Chorismate mutase presented a largely helical site at which exposed nonpolar side chains lay among charged and polar ones. The chemical problem for a small binder was to cover the former while compensating the latter for the water they lost.

The target sequence was: MPDDIGVISMVTKAVRGAIKVEDNRAMLIQEASIRLMKELITRNSIAEMDVVSIIFSITKDLTRLNPATSLRSIGFHEIPLFCVQEAFIEGQHSRIIRVLLTFNADEEKTPQPVYLNGAEILRPDLTA

The 64-residue starting binder was: QLVTVELDGKTVEILSAVRDENGEVLFQFAEIDDKPYTFDADGELVSVIDENQEVIYESPEYRQ

Computed backbone of the complex, before any changes:
């Protein structure tokens, strides 16, 4: 490859994550939301200035706190935050927060998904 | 390595923490009157969220 003088291939990438919440309590949703985001940011070496948007979904049995409010409470004021209710599908796993984090990164970056606290069952292929 | 956390002269029971990759505390969490209270690693209050999902306290360091 020639030298990359003057060419830095920054592209938009996305990474997913999920965490199971122990119970429908606001403090547990708060802690889980923050833990999930911290792990995603750390595992993918994402600078906050490079984050484009954060979209959460929550299962309908999580009703005591919006994960977007959790992030705003620790200083996420500049990043677009959105939360939707996960579509209800019979047999779905309970008490799941999911996230889609969209960010700018080097074209060669491979996004590293994060599944915590029992959410690993959503992606058994990642542990094979 | 949780620090003792006090609020209005009372010791607060910390229920959980979020830690970095080295095991160092980033945030500590309590629940008082069903409201999430979030403290930093030094035990300083970061935020309080009320039952209506409103941030009713946010430390100046986190506001802007």
């Amino acid at each position: 490859m020639p030298d990359d003088i003057g060419v830095i291939s920054m592209v938009t990438k996305a990474v997913r994550g999920a965490i199971k919440v122990e119970d429908n309590r606001a403090m547990l949703i708060q802690e889980a939301s923050i833990r999930l985001m911290k792990e995603l940011i750390t595992r993918n070496s994402i600078a906050e200035m490079d984050v484009v948007s954060i979209i959460f979904s929550i299962t309908k049995d999580l009703t005591r706190l919006n994960p977007a409010t959790s992030l705003r409470s620790i200083g996420f004021h500049e990043i677009p935050l959105f939360c939707v209710q996960e579509a209800f599908i019979e047999g779905q796993h309970s008490r799941i927060i999911r996230v889609l984090l969209t960010f700018n990164a080097d074209e060669e970056k491979t996004p590293q998904p994060v599944y915590l606290n029992g959410a690993e069952i959503l992606r058994p292929d990642l542990t094979a | 390595q949780l620090v003792t956390v006090e609020l209005d002269g009372k010791t607060v029971e910390i229920l959980s923490a979020v830690r970095d990759e080295n095991g160092e505390v980033l945030f500590q969490f309590a629940e008082i009157d069903d409201k999430p209270y979030t403290f930093d690693a030094d035990g300083e209050l970061v935020s309080v969220i009320d039952e209506n999902q409103e941030v009713i306290y946010e430390s100046p360091e986190y506001r802007q």

All structures and binding outcomes described here were computed rather than measured. Each step mutated the parent sequence, the best binder up to that point. Mutated residues belonged to the binder, and the residues they touched to the target.

## Step 1: Positions 29, 53 and 58

The binder received glutamate in place of Phe29, arginine in place of Gln53 and aspartate in place of Glu58. Phe29 had covered target Met27, Gln30, Glu31 and Ile34; Gln53 had touched Leu65 and the Asn66 backbone; Glu58 had hydrogen-bonded to His77. These mutations rendered the binder far less sticky in the prediction. No reliable pose emerged, perhaps because a charge suited the phenyl ring's site poorly.

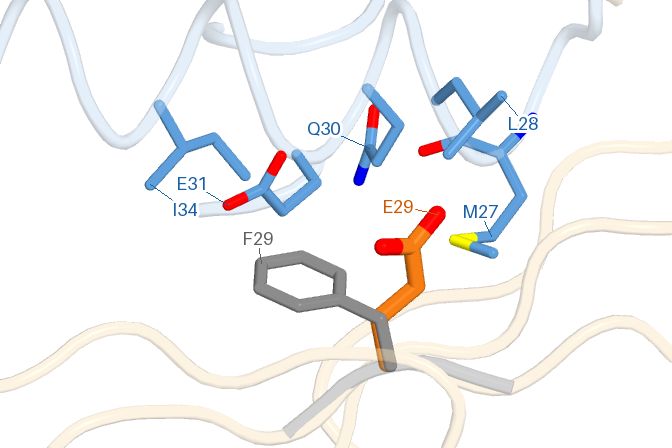
Glutamate in place of Phe29, overlaid on the parent pose near target Met27, Glu31 and Ile34 (old side chain gray, new orange, target blue). In every panel, a dashed line is a polar contact in that particular model; only those that persist from model to model count as bonds in the text.

## Step 2: Positions 15, 17, 21 and 62

Valine stood in place of Leu15, proline in place of Ala17, lysine in place of Glu21 and histidine in place of Tyr62. The originals had contacted target Met27, Arg35, Thr42 and Ile74/His77, respectively. This binder was predicted to engage less tightly than its parent. Most contacts survived, but proline, which lacks an amide hydrogen and distorts strands, lost the backbone hydrogen bond to Arg35, a possible cause.

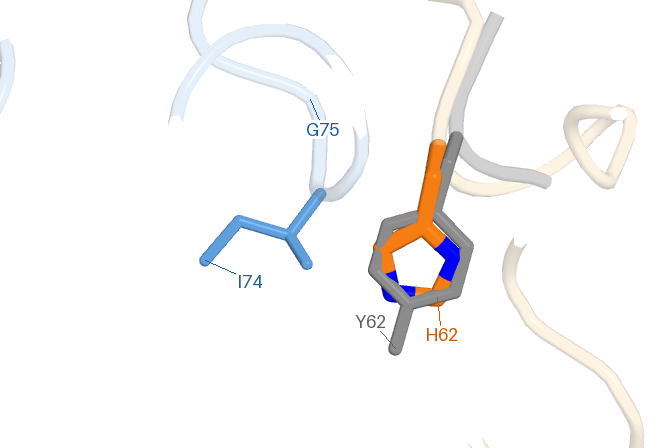
Histidine in place of Tyr62, beside target Ile74 and Gly75.

## Step 3: Positions 19, 26, 27 and 55

This step put glutamate in place of Arg19, glutamine in place of Leu26, isoleucine in place of Phe27 and leucine in place of Val55. Arg19 had grazed target Lys38, Leu26 had rested on it, Phe27 had spanned Ile34 and Ile74, and Val55 had met Ser73. The mutations strongly disfavored modelled binding. The pose became uncertain, possibly because isoleucine could not bridge both target isoleucines.

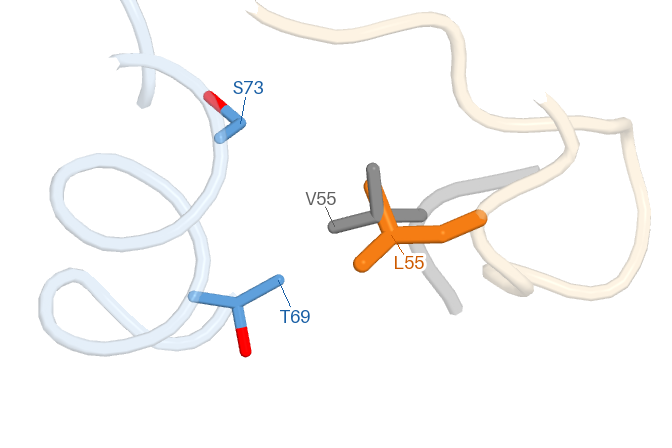
Leucine in place of Val55, overlaid on the parent pose near target Thr69 and Ser73.

## Step 4: Position 58

The sole mutation was leucine in place of Glu58, the strand residue hydrogen-bonded to target His77. Binding was expected to increase, and the variant became the parent sequence. Leu58 lay against Ser73, and binder Ile49 reached Gln30, although several other contacts lapsed. Nonpolar cover here was apparently worth more than an exposed hydrogen bond.

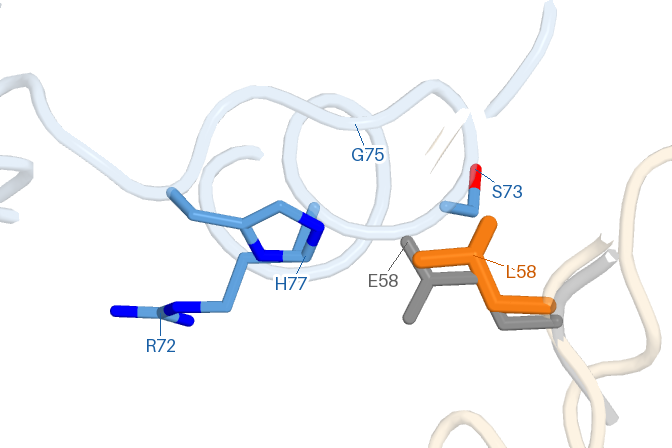
Leucine in place of Glu58, near target Ser73 and His77.

## Step 5: Positions 18, 21, 31 and 62

The variant carried serine in place of Val18, tyrosine in place of Glu21, glutamine in place of Glu31 and phenylalanine in place of Tyr62. Val18 had covered target Ile34, Arg35 and Lys38; the others had met Thr42, Arg25 and Ile74/His77, respectively. The target was predicted to be held far more weakly. Positions 21 and 62 kept their partners, so suspicion fell on Ser18's meager packing and the lost salt bridge to Arg25.

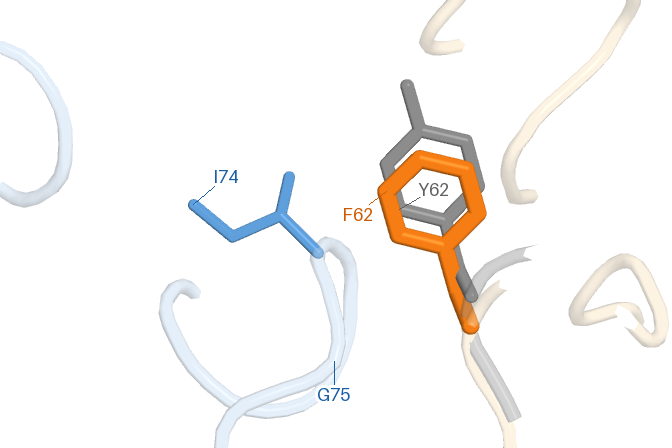
Phenylalanine in place of Tyr62, beside target Ile74 and Gly75.

## Step 6: Positions 31, 49 and 53

Aspartate was introduced in place of Glu31, serine in place of Ile49 and methionine in place of Gln53. Glu31 had paired with target Arg25, Ile49 had touched Gln30, Leu65 and Ser73, and Gln53 had met Arg64 and Leu65. By computation, this binder plausibly bound much worse. No dependable pose remained; a shortened acid and lost nonpolar bulk were both candidate causes.

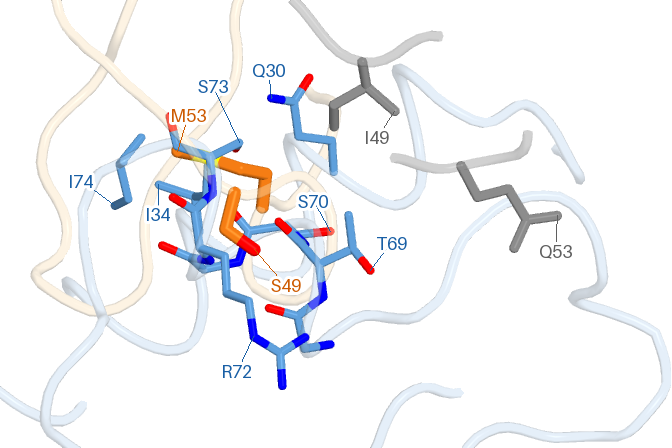
Serine in place of Ile49 and methionine in place of Gln53, overlaid on the parent pose near target Gln30, Thr69 and Ser73.

## Step 7: Positions 16, 17, 18 and 49

The mutations were glycine in place of Ser16, leucine in place of Ala17, tyrosine in place of Val18 and alanine in place of Ile49. The first three had lined the target helix between Glu31 and Lys38, while Ile49 had touched Gln30, Leu65 and Ser73. The modelled binder became far less sticky. Its placement was unresolved, though larger side chains might have crowded the helix.

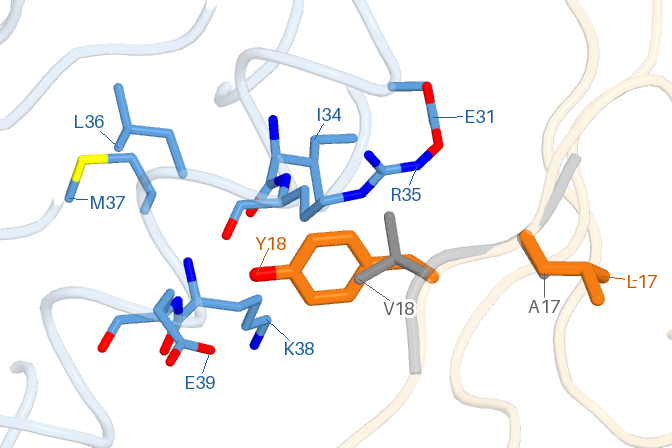
Tyrosine in place of Val18 and leucine in place of Ala17, overlaid on the parent pose near target Ile34, Arg35 and Lys38.

## Step 8: Positions 49, 53 and 58

Phenylalanine appeared in place of Ile49, arginine in place of Gln53 and asparagine in place of Leu58. The originals had together covered target Gln30, Arg64, Leu65 and Ser73. Predicted engagement was much looser than the parent's. Phe49 added Thr69 and Asn58 hydrogen-bonded to the Ser73 backbone, but binder Ser47 lost Ser73 altogether, suggesting a costly local rearrangement.

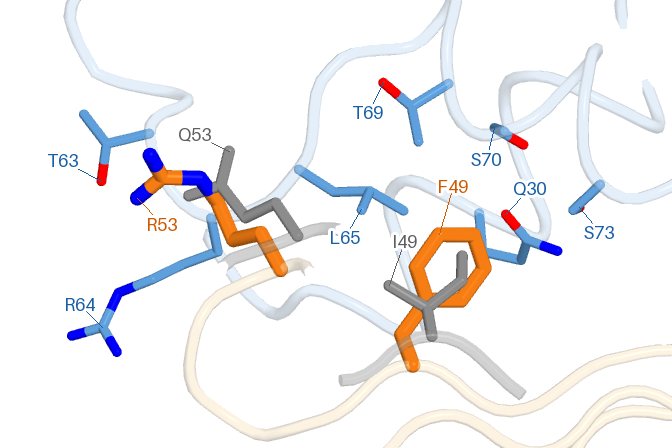
Phenylalanine in place of Ile49 and arginine in place of Gln53, near target Arg64, Leu65 and Ser73.

## Step 9: Positions 38, 55 and 62

The binder took serine in place of Thr38, glutamine in place of Val55 and asparagine in place of Tyr62. Thr38 had hydrogen-bonded to target Gln30, Val55 had touched Ser73, and Tyr62 had met Ile74 and His77. The combination heavily disfavored computed binding. New hydrogen bonds, including those to the Thr69 and Gly75 backbones, apparently could not offset the loss of Thr38's bond and Ser47's bond to Ser73.

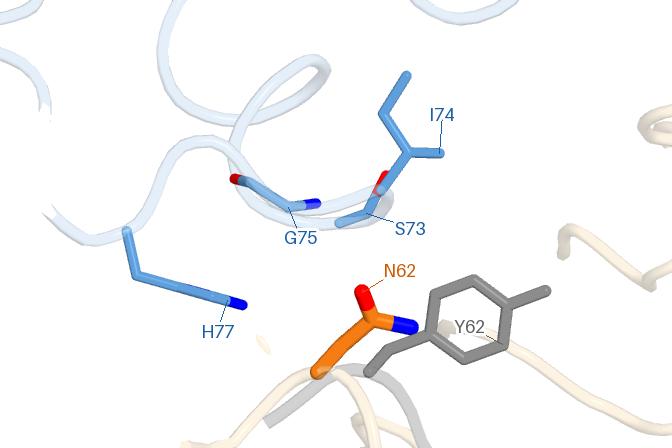
Asparagine in place of Tyr62, near target Ile74, Gly75 and His77.

## Step 10: Positions 16, 18, 36 and 55

This step set tryptophan in place of Ser16, glutamine in place of Val18, serine in place of Pro36 and isoleucine in place of Val55. These had touched target Glu31, Ile34/Arg35/Lys38, Ala26/Met27 and Ser73, respectively. Binding was expected to fall sharply. Gln18 lost Lys38, and Ser36 exchanged its packing for a hydrogen bond to Gln30, so reduced nonpolar cover may have been responsible.

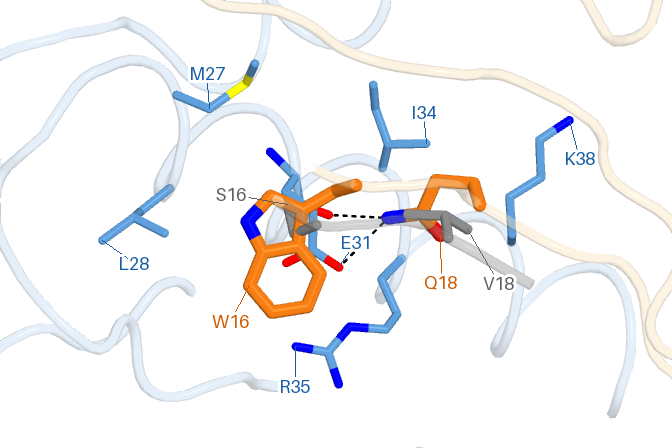
Glutamine in place of Val18 and tryptophan in place of Ser16, near target Glu31, Ile34 and Arg35.

## Step 11: Position 47

Alanine was tested alone in place of Ser47, a strand residue hydrogen-bonded to the backbone of target Ser73. The predicted hold on the target was far weaker. Ala47 still touched Ser73 but could not form the bond. Since only a hydroxyl had been removed, this bond was probably an important anchor.

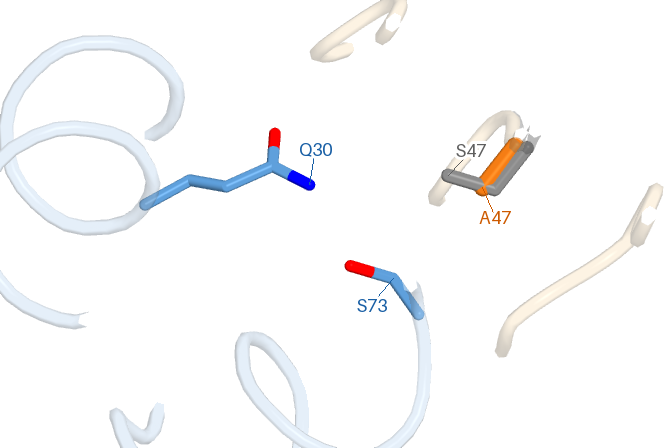
Alanine in place of Ser47, near target Gln30 and Ser73.

## Step 12: Positions 15, 36 and 55

The variant had glutamine in place of Leu15, valine in place of Pro36 and isoleucine in place of Val55. Leu15 had touched target Met27, Pro36 both Ala26 and Met27, and Val55 Ser73. The modelled binder plausibly bound better and became the parent sequence. Gln15 kept Met27, Val36 added Gln30, Ile55 added Thr69 and Arg72, and binder Glu31 hydrogen-bonded to the Met27 backbone. Broader packing offered an explanation, although no mutation was isolated and Ile55 had also featured in step 10.

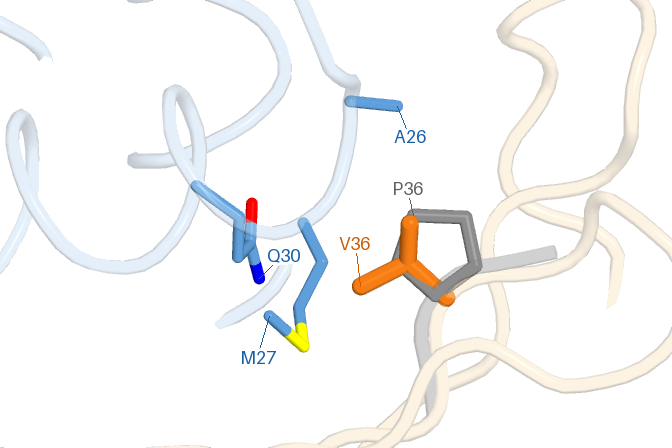
Valine in place of Pro36, near target Ala26, Met27 and Gln30.

## Step 13: Position 21

Glutamine stood in place of Glu21, a loop residue that had grazed target Lys38 and Thr42. The binder was predicted to be about as sticky as before, and the parent was kept. Gln21 only brushed Thr42, suggesting that this peripheral charge mattered little.

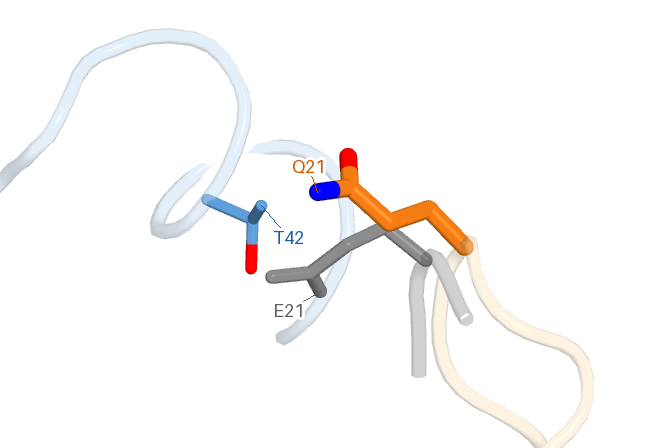
Glutamine in place of Glu21, near target Thr42.

## Step 14: Position 34

Glycine was put in place of Asp34, a loop residue without a lasting target contact. Computed engagement was about as tight as that of the parent, which was retained. Gly34 likewise made no steady contact, probably explaining the indifference.

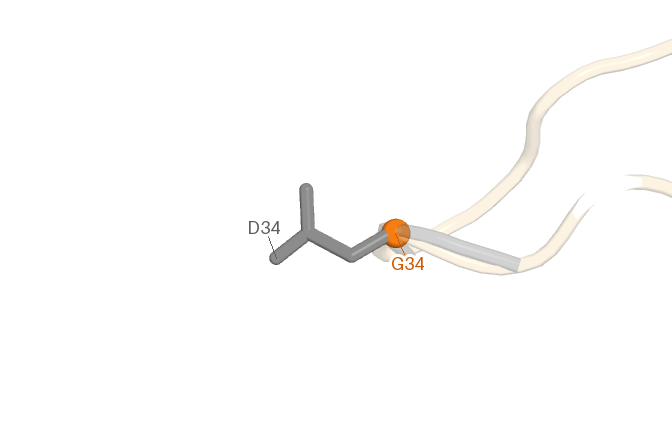
Glycine in place of Asp34, with no target residue close enough to be drawn.

## Step 15: Positions 19, 36 and 49

The binder received aspartate in place of Arg19, leucine in place of Val36 and threonine in place of Ile49. Arg19 had grazed target Lys38, Val36 had covered Ala26, Met27 and Gln30, and Ile49 had met Leu65 and Ser73. The mutations strongly disfavored predicted binding. Asp19 formed a salt bridge with Lys38 and Leu36 kept its partners, but packing by binder Thr49, Val18 and Leu58 dwindled. Those losses, and binder Asp20 nearing the like-charged target Glu39, probably outweighed the gains.

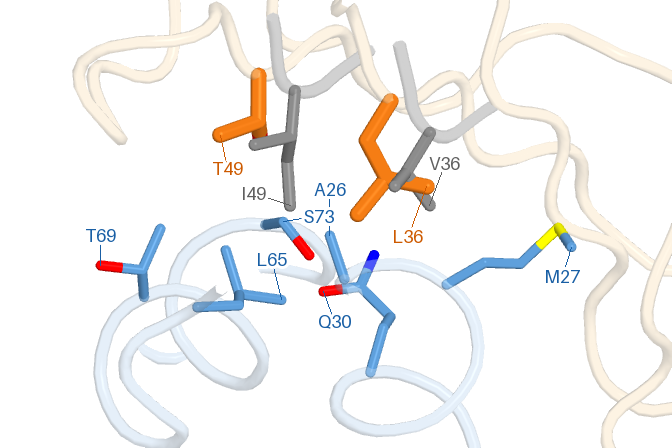
Leucine in place of Val36 and threonine in place of Ile49, near target Met27, Gln30, Leu65 and Ser73.

## Step 16: Positions 4, 53, 61 and 63

The mutations were serine in place of Thr4, glycine in place of Gln53, alanine in place of Glu61 and glutamine in place of Arg63. Gln53 had rested on target Arg64 and Leu65, Arg63 had grazed His77, and the others had lacked steady contacts. Binding was expected to increase, and this became the parent sequence. Gly53 merely brushed Leu65 and Thr69, while binder Val46 regained Ile74. The contacts did not clearly explain the improvement.

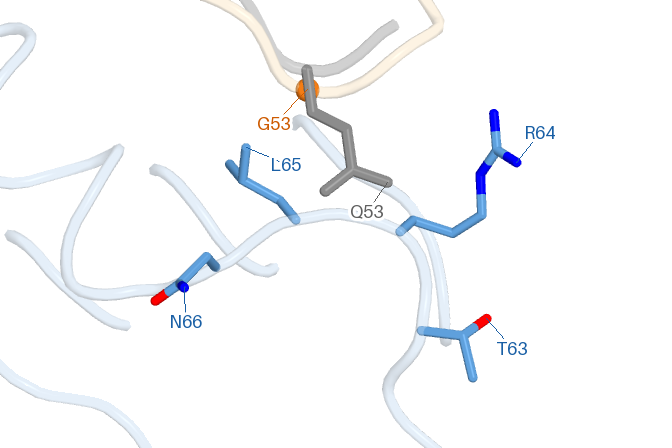
Glycine in place of Gln53, near target Arg64, Leu65 and Asn66.

## Step 17: Positions 15, 26, 36 and 55

Tyrosine appeared in place of Gln15, threonine in place of Leu26, threonine in place of Val36 and valine in place of Ile55. The originals had contacted target Met27, Lys38, Ala26/Met27/Gln30 and Thr69/Arg72/Ser73, respectively. The target was predicted to be held far more weakly. Thr36 hydrogen-bonded to the Met27 backbone but lost Ala26, Tyr15 disengaged, and Val55 kept only Ser73; the thinner packing was a likely cause.

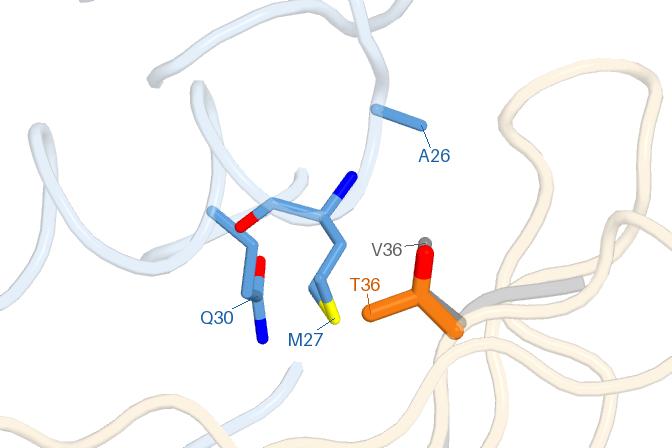
Threonine in place of Val36, near target Ala26, Met27 and Gln30.

## The resulting design

The best design combined steps 4, 12 and 16, had a confidently modelled interface, and was predicted to bind far better than the starting binder.

Its sequence was: QLVSVELDGKTVEIQSAVRDENGEVLFQFAEIDDKVYTFDADGELVSVIDENGEIIYLSPAYQQ

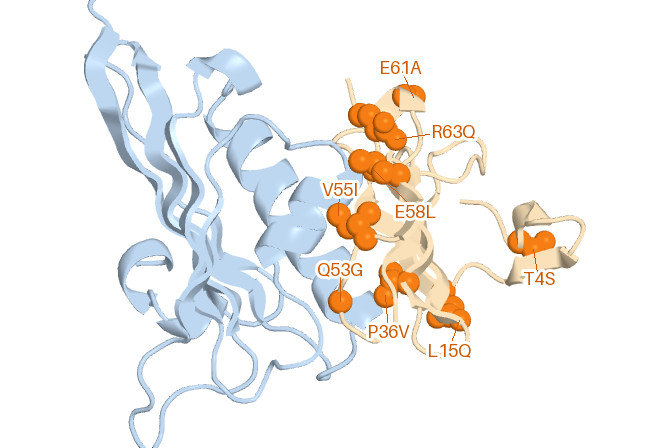
The final complex, with the target pale blue, the binder pale orange and side chains differing from the start as orange spheres.

The predictions favored nonpolar cover over two regions of the target. Binder Val18, Phe27, Phe29 and Val36 covered the helix from Ala26 to Arg35, while aliphatic Val46, Ile49, Ile55 and Leu58, with aromatic Tyr62, covered the stretch from Leu65 to Ile74. Among polar groups, the Ser47 hydroxyl bonded to target Ser73 had the clearest support. The bond from Thr38 to target Gln30 and the salt bridge from binder Glu31 to target Arg25 also seemed worth keeping. Binder positions 21 and 34 tolerated the mutations tried.

The predictions argued against removing that hydroxyl and, less directly because the mutations came in groups, against replacing Val18, Ile49 or either phenylalanine, or trading close packing for additional polar contacts.